Edits to a nanobody designed against ACP S-malonyltransferase

The target is ACP S-malonyltransferase from an Acidobacteriota bacterium: MISIMLDNDIAGYRDLFDGTLHSAGWDEYQLIEFITMDEAGLASDSPDSEVWRSCQQRRFLLLTANRNLDDESSLEQTLRQENTPESLPVITVSAPQRIVEPEYRERCIHSLVGIVLDLENCLGAARMYVP

The starting nanobody, numbered sequentially along its chain, is: QVQLVESGGGLVQAGGSLRLSCAASGYTLENKVSGWYRQAPGKERELVAGILKDPRYTYYADSVKGRFTISRDNAKNTVYLQMNSLKPEDTAVYYCAALLSLLKRERYWGQGTQVTVSS

Modelled complex:
Amino acid sequence: MISIMLDNDIAGYRDLFDGTLHSAGWDEYQLIEFITMDEAGLASDSPDSEVWRSCQQRRFLLLTANRNLDDESSLEQTLRQENTPESLPVITVSAPQRIVEPEYRERCIHSLVGIVLDLENCLGAARMYVP
Amino acid sequence: QVQLVESGGGLVQAGGSLRLSCAASGYTLENKVSGWYRQAPGKERELVAGILKDPRYTYYADSVKGRFTISRDNAKNTVYLQMNSLKPEDTAVYYCAALLSLLKRERYWGQGTQVTVSS
Repeated sequence: MISIMLDNDIAGYRDLFDGTLHSAGWDEYQLIEFITMDEAGLASDSPDSEVWRSCQQRRFLLLTANRNLDDESSLEQTLRQENTPESLPVITVSAPQRIVEPEYRERCIHSLVGIVLDLENCLGAARMYVP
Repeated sequence: QVQLVESGGGLVQAGGSLRLSCAASGYTLENKVSGWYRQAPGKERELVAGILKDPRYTYYADSVKGRFTISRDNAKNTVYLQMNSLKPEDTAVYYCAALLSLLKRERYWGQGTQVTVSS
């Protein structure tokens, strides 16, 4: 079972992802579970470096809706400085506004399952996109 | 002690079909996650299909969806890959894998079986 941590940007979609995961049979008894930063004991204002390092240590996949490539964000800086060939990737939703669409959510979940089943080929990628 | 043996590969014309088998010994496939992977020359090994603990739940890569079907026969301790409407792009060595722990990267791999699809 793989834990996928939702950052604050997409924590509000947790119930939609859970519902899609369950209806498709991919729930925590099979492969994947979703957790929030709160459930993981991380403060909502935690620096991106702390969030990323916690996910690496605990072997959570970090799921985020926005990476802000235009700024030297704390997450991009952390990836640039700390990512190794053995690091878990950060997974980014390409069009987070479409998460409310059932077909888009299903495609996101399908991509996540593919990543988890092929995780050894995803290590070191730093950032991956779904769907 | 654990062995996964793939069979059923070969040379086939485009549009044809093959059925791959993966027989396990020393390891029980029932209620376990298994998968088929493939590796074309000069490319990295890629996931093709997966079957979960409940065999009604399956995964397919987009490139094979609708053409390939994964299944498991618990009595024979065997996982199958039915490959229909084969294309030259499906040419690869196909590997069976038993996924013990996704996080610990504990997997058993078969030796592989060659599938060649001629145009």

All structures and binding effects described here are computed predictions, not measurements.

The first mutant changes binder Tyr57 to Lys in CDR2 and Leu99 to Ile in CDR3, which is expected to help. Tyr57 rests on target Ala24 and Gly25, whereas Lys57 hydrogen-bonds to the Ala24 backbone and lies against Trp26 and Tyr29. Position 99 only grazes target Leu117 either way, so the lysine is the likelier contributor, although binder Leu102 also gains contact with target Val116 and Leu117. This mutant becomes the working design.

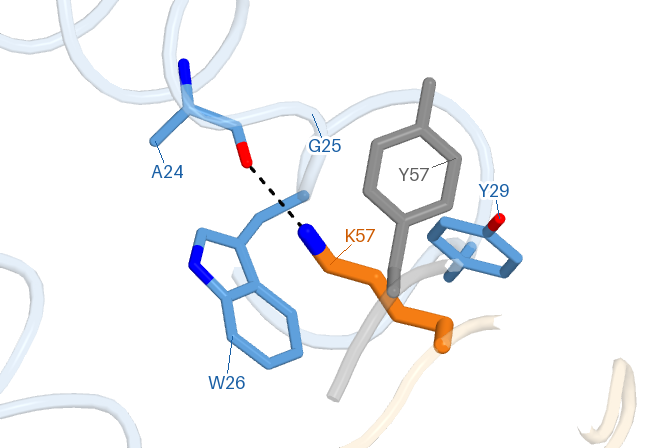
Tyr57 to Lys, with the old side chain gray, the new one orange, and target Ala24, Gly25, Trp26 and Tyr29 blue. Each close-up shows one of several predicted models, with close polar atoms joined by dashes; only those that persist from model to model count as bonds in the text.

Changing Pro55 to Gly in CDR2, with Leu102 to Val and Leu103 to Arg in CDR3, is expected to help. Both CDR3 positions keep target Ile2 but give up Leu117 and Arg59, respectively. Gly55 makes no lasting contact, yet its flexibility may let binder Asp54 form its new hydrogen bond to target Tyr29, despite approaching the like-charged Glu28. Binder Arg45 also gains a salt bridge to target Glu120. All three edits are kept.

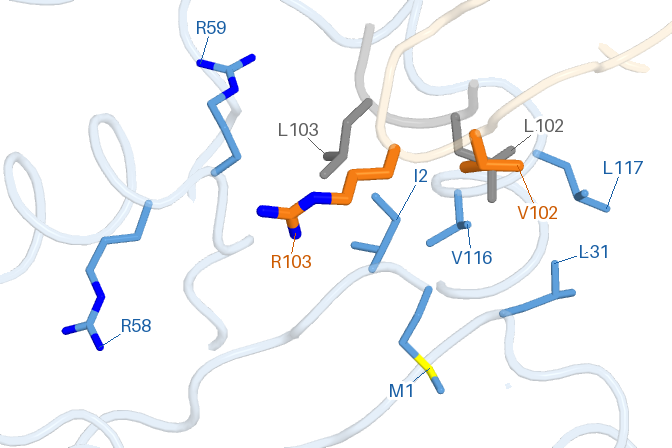
Leu102 to Val and Leu103 to Arg, near target Ile2, Arg59, Val116 and Leu117.

Lys53 to Gly and Thr58 to Ala, both in CDR2, are expected to hurt. Neither position touches the target much, but binder Asp54 stops packing against target Tyr29 and binder Arg45 loses its salt bridge, suggesting an indirect effect through loop shape. The edits are dropped.

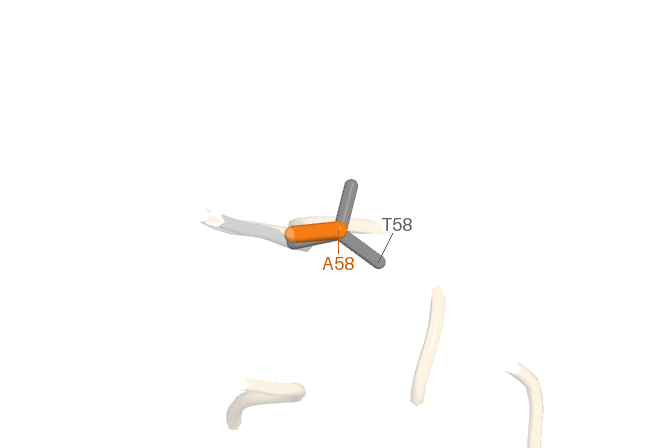
Thr58 to Ala, with no target residue close enough to draw.

With Asp54 to Leu and Thr58 to Trp, the change is expected to hurt greatly. Leucine still touches target Tyr29 but cannot hydrogen-bond to it, and the bulky Trp58 only brushes target Trp26. The salt bridge from binder Arg45 also disappears. The working design stands.

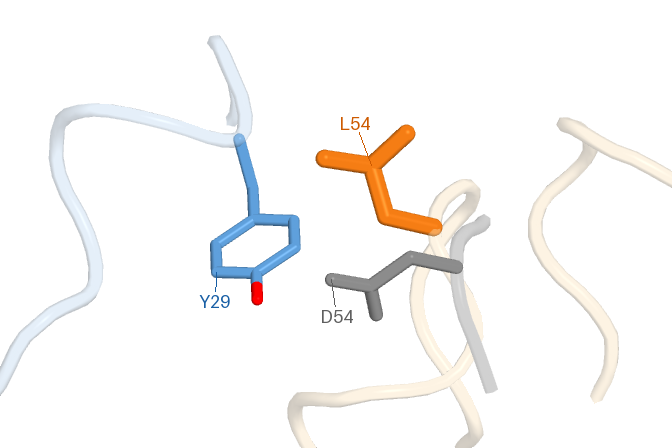
Asp54 to Leu, beside target Tyr29.

Pairing Asp54 to Asn with Arg56 to Val is expected to hurt, and neither is kept. Asparagine preserves the hydrogen bond to target Tyr29 and removes the like charge near Glu28, so its contacts do not explain the result. The cost may lie in losing Arg56's faint contact with that tyrosine, or binder Arg45's salt bridge.

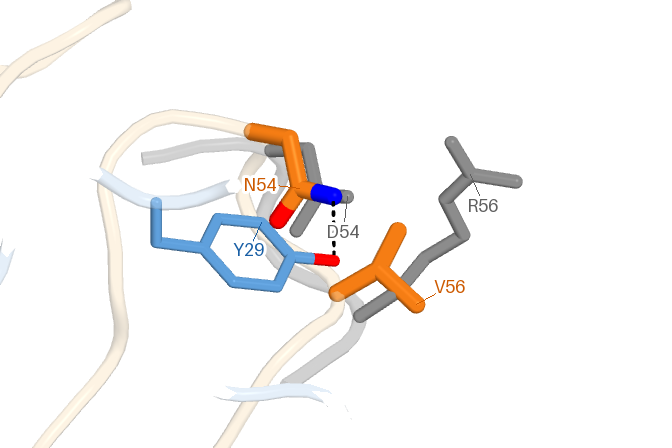
Asp54 to Asn and Arg56 to Val, beside target Tyr29.

The next mutant combines Lys57 to Val, Tyr59 to Met and Arg105 to Glu, a set expected to hurt severely. It yields no reliable bound model and is discarded. In the working design, Tyr59 of CDR2 spans target Trp26, His110, Val113, Gly114 and Leu117, and Arg105 of CDR3 pairs with target Glu86. Removing the ring and reversing the charge could both matter.

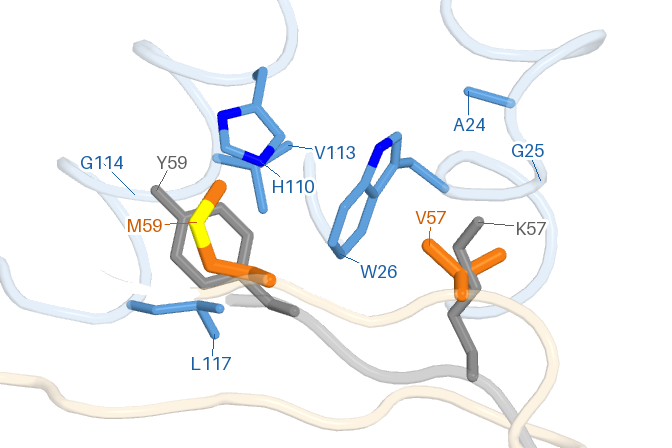
Tyr59 to Met and Lys57 to Val, with target Ala24, Trp26, His110, Val113 and Leu117.

Asp54 to Pro together with Arg105 to Trp is expected to hurt greatly. Tryptophan trades the salt bridge to target Glu86 for broad contact with Arg59, Leu88, Leu119, Glu120 and Leu123. Proline loses the hydrogen bond to target Tyr29 and may distort CDR2. The added packing does not rescue the pair, which is set aside.

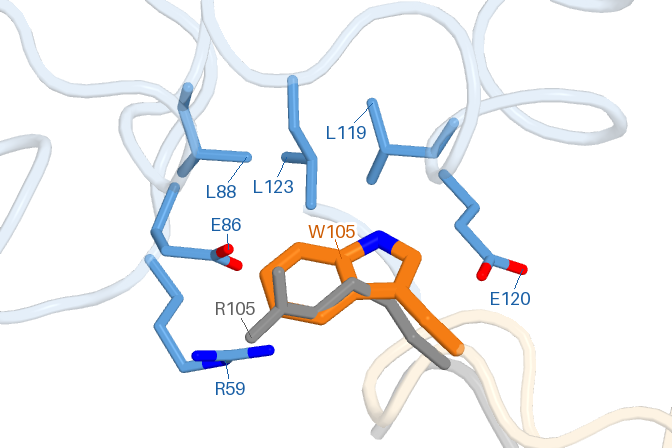
Arg105 to Trp, among target Arg59, Glu86, Leu88, Leu119, Glu120 and Leu123.

Changing Arg56 to Ile, Tyr59 to Asn and Val102 to Tyr is expected to hurt severely, so the working design stays. The mutant cannot be placed on the target with confidence, leaving any explanation tentative. A small polar asparagine seems ill suited to the largely hydrophobic patch under Tyr59, and Tyr102 may crowd target Ile2 and Val116.

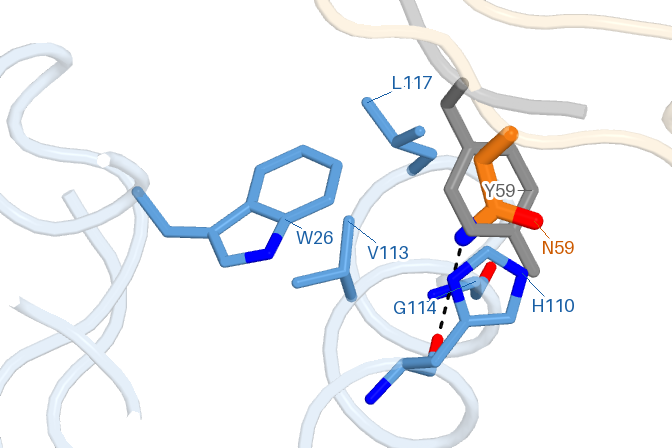
Tyr59 to Asn, with target Trp26, His110, Val113, Gly114 and Leu117.

Within CDR2, Asp54 to Lys, Gly55 to Lys and Lys57 to Pro are expected to hurt greatly. Although a positive charge might seem to suit nearby target Glu28, no salt bridge forms. The loop still touches the target but loses its hydrogen bonds to Tyr29 and Ala24, a plausible cause. None of the edits is retained.

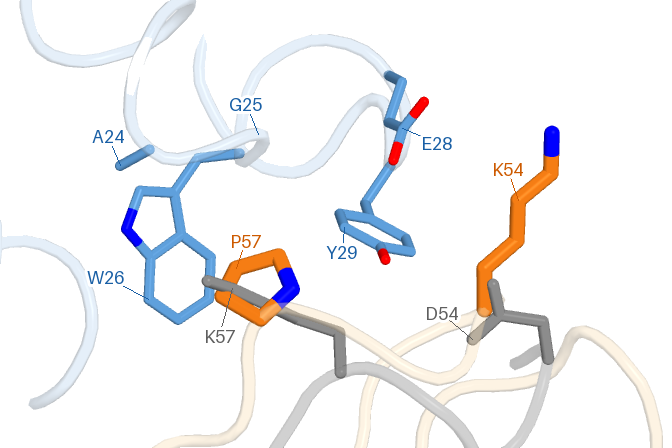
Lys57 to Pro and Asp54 to Lys, near target Ala24, Trp26, Glu28 and Tyr29.

Tyr59 to Ile with Arg105 to Val is expected to hurt and is not adopted. Ile59 keeps target Trp26, His110 and Val113 but no longer reaches Gly114 or Leu117. Val105 leaves target Glu86 and Leu123 for Leu119 and Glu120. New hydrogen bonds from binder Arg107 to the target Val116 backbone, and from binder Trp109 to target Glu120, apparently do not compensate.

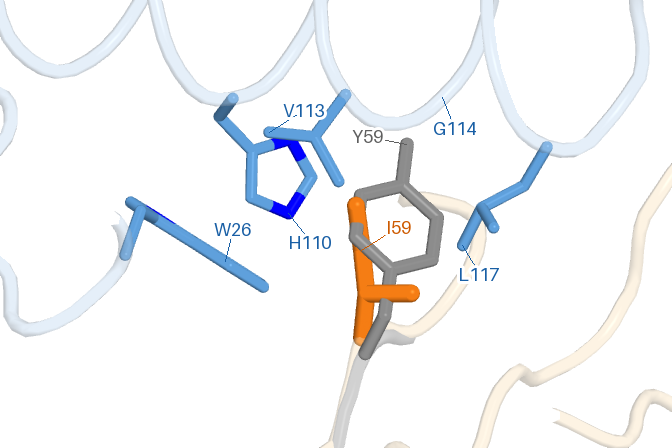
Tyr59 to Ile, against target Trp26, His110, Val113, Gly114 and Leu117.

Leu29 to Val in CDR1, with Arg105 to Leu and Arg107 to Lys in CDR3, is expected to help. Leu105 gives up the salt bridge to target Glu86 and settles against Leu119 and Glu120. Lys107 exchanges a hydrogen bond to the target Leu117 backbone for a salt bridge with Glu120. Binder position 29 has no stable contact, so the gain probably comes from nonpolar packing and charge pairing in CDR3. All three edits enter the working design.

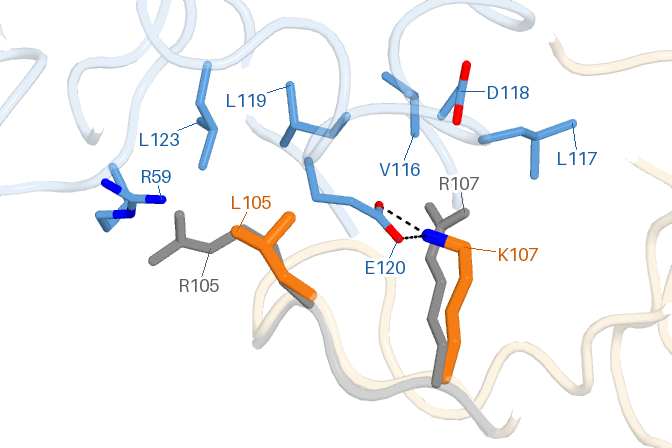
Arg105 to Leu and Arg107 to Lys, near target Leu117, Leu119, Glu120 and Leu123.

Combining Leu52 to Phe, Lys57 to Met and Arg103 to Glu is expected to make little difference. In CDR2, Phe52 adds target Leu117 to the existing contacts with Trp26, Tyr29 and Leu31, while Met57 keeps its packing but loses the bond to target Ala24. Position 103 moves its hydrogen bond from the backbone of target Arg58 to that of Met1, and binder Tyr59 gains one to the target His110 backbone. Gains and losses may cancel, and the working design is unchanged.

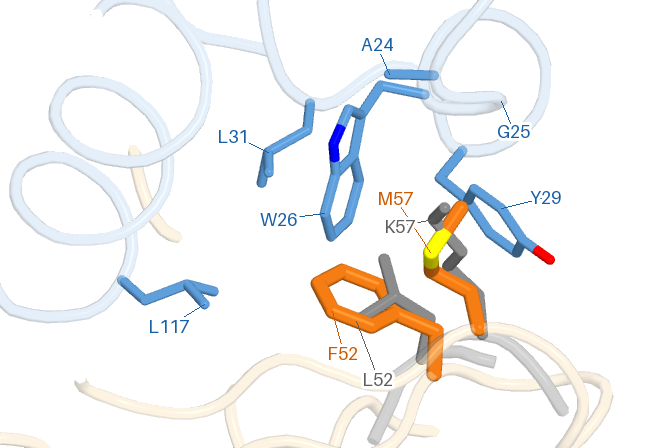
Lys57 to Met and Leu52 to Phe, near target Ala24, Trp26, Tyr29, Leu31 and Leu117.

Another mutant carries Asp54 to Lys, Lys57 to Arg and Thr58 to Ala, which are expected to hurt greatly. Arginine preserves the bond to target Ala24, but neither position 54 nor 57 now holds target Tyr29. Releasing that ring may explain much of the loss, though packing elsewhere also thins. The mutant is dropped.

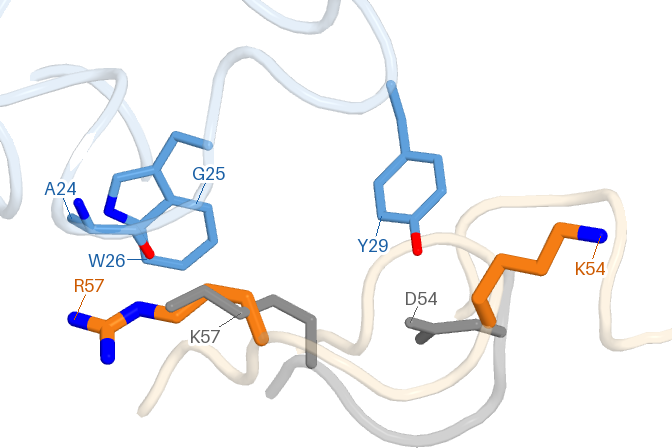
Lys57 to Arg and Asp54 to Lys, with target Ala24, Gly25, Trp26 and Tyr29.

Changing Lys57 to Ala, Thr58 to Ala and Leu100 to Val is expected to hurt. Ala57 only skims target Ala24 and Gly25, without lysine's hydrogen bond or its reach to Trp26 and Tyr29. The other two positions have little or no contact to lose, which points toward position 57. These edits are not kept.

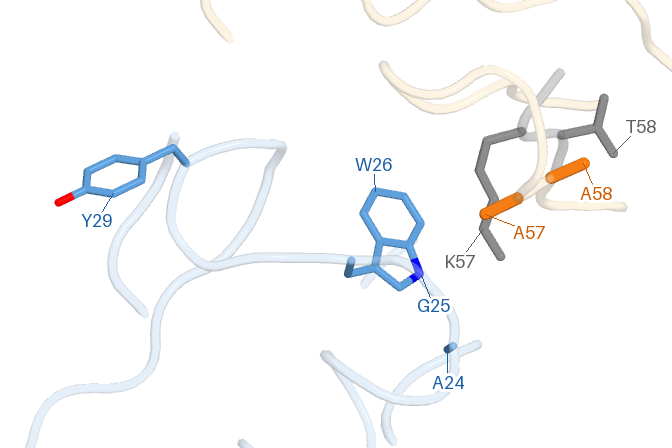
Lys57 to Ala and Thr58 to Ala, with target Ala24, Gly25, Trp26 and Tyr29.

Together, Thr58 to Leu, Tyr59 to Ile and Arg103 to Lys are expected to hurt greatly and are discarded. Ile59 loses target Gly114, Leu58 hardly meets the target, and Lys103 bonds through its backbone to target Arg59, replacing the bond to Arg58. Binder Arg45 also loses a salt bridge to target Asp118. These modest shifts only partly explain so large an effect.

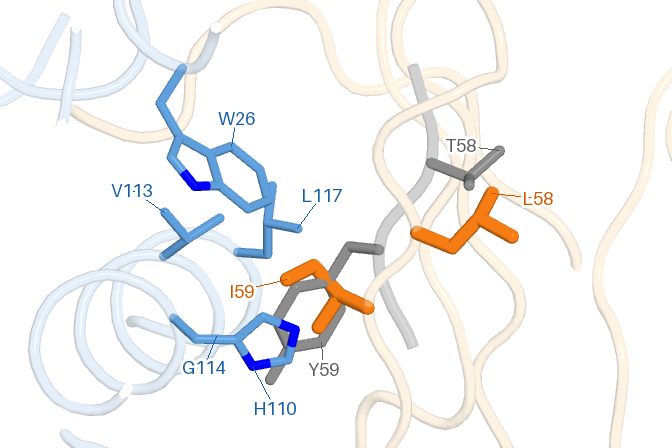
Tyr59 to Ile and Thr58 to Leu, near target Trp26, His110, Val113, Gly114 and Leu117.

Val33 to Ile in CDR1, paired with Lys57 to Val, is expected to hurt. Ile33 makes only glancing contacts. The short, nonpolar Val57 keeps target Gly25 and Trp26 but loses Ala24 and Tyr29. Binder Leu52 also loses its contact with Tyr29, and Asp54 its hydrogen bond, suggesting that these residues grip the ring together. The working design stands.

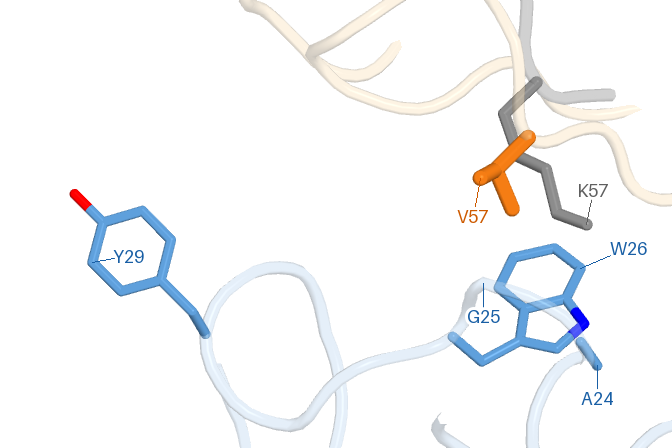
Lys57 to Val, beside target Ala24, Gly25, Trp26 and Tyr29.

Applied to the current working design, Asp54 to Lys, Gly55 to Lys and Lys57 to Pro are expected to hurt greatly, as they are on the earlier one. Neither lysine makes a lasting contact, and Pro57 touches only target Gly25. Losing both hydrogen bonds and the packing on target Trp26 and Tyr29 probably outweighs a new contact between binder Ile99 and target Leu117. The edits are dropped.

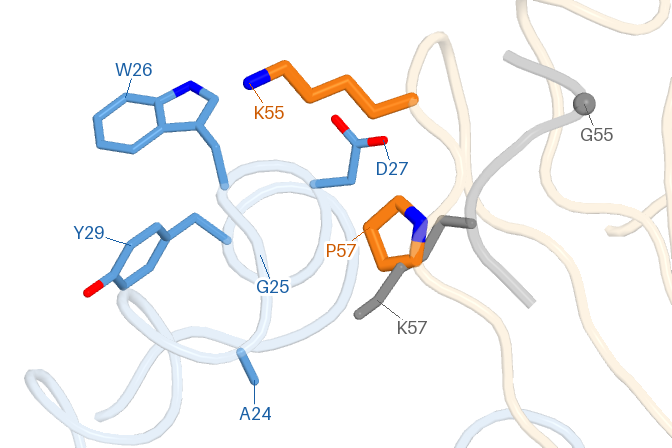
Lys57 to Pro and Gly55 to Lys, near target Ala24, Gly25, Trp26, Asp27 and Tyr29.

The best design overall carries Leu29 to Val, Pro55 to Gly, Tyr57 to Lys, Leu99 to Ile, Leu102 to Val, Leu103 to Arg, Arg105 to Leu and Arg107 to Lys. Together these are expected to help greatly relative to the start, and the interface is modelled with confidence. Its sequence is: QVQLVESGGGLVQAGGSLRLSCAASGYTVENKVSGWYRQAPGKERELVAGILKDGRKTYYADSVKGRFTISRDNAKNTVYLQMNSLKPEDTAVYYCAAILSVRKLEKYWGQGTQVTVSS

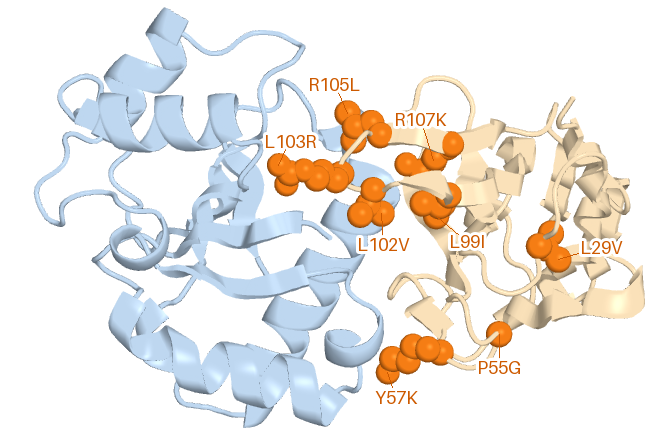
The whole final complex, with the target pale blue, the binder pale orange and side chains that differ from the start as orange spheres.

The predictions favor a binder whose CDR2 gathers around target Trp26 and Tyr29. That means a hydrophobic residue at 52, a hydrogen-bonding Asp54 beside a flexible Gly55, and a long side chain at 57, preferably lysine, that lies along both rings and bonds to the target Ala24 backbone. At 59 they favor tyrosine, whose broad ring links target Trp26 to the helix running from His110 to Leu117.

In CDR3, they favor Val102 and Arg103 against target Ile2, leucine at 105 against target Leu119, and lysine at 107 paired with target Glu120. The framework also contributes. Binder Tyr37 and Leu47 meet target Leu117 and Asp118, binder Arg45 pairs with target Asp118 and Glu120, and the backbone of binder Tyr60 bonds to target His110.

The predictions disfavor replacing binder Asp54, Thr58 or Tyr59, and placing a short residue or proline at 57. Because every mutant combines edits, these preferences are inferences from recurring patterns rather than isolated effects.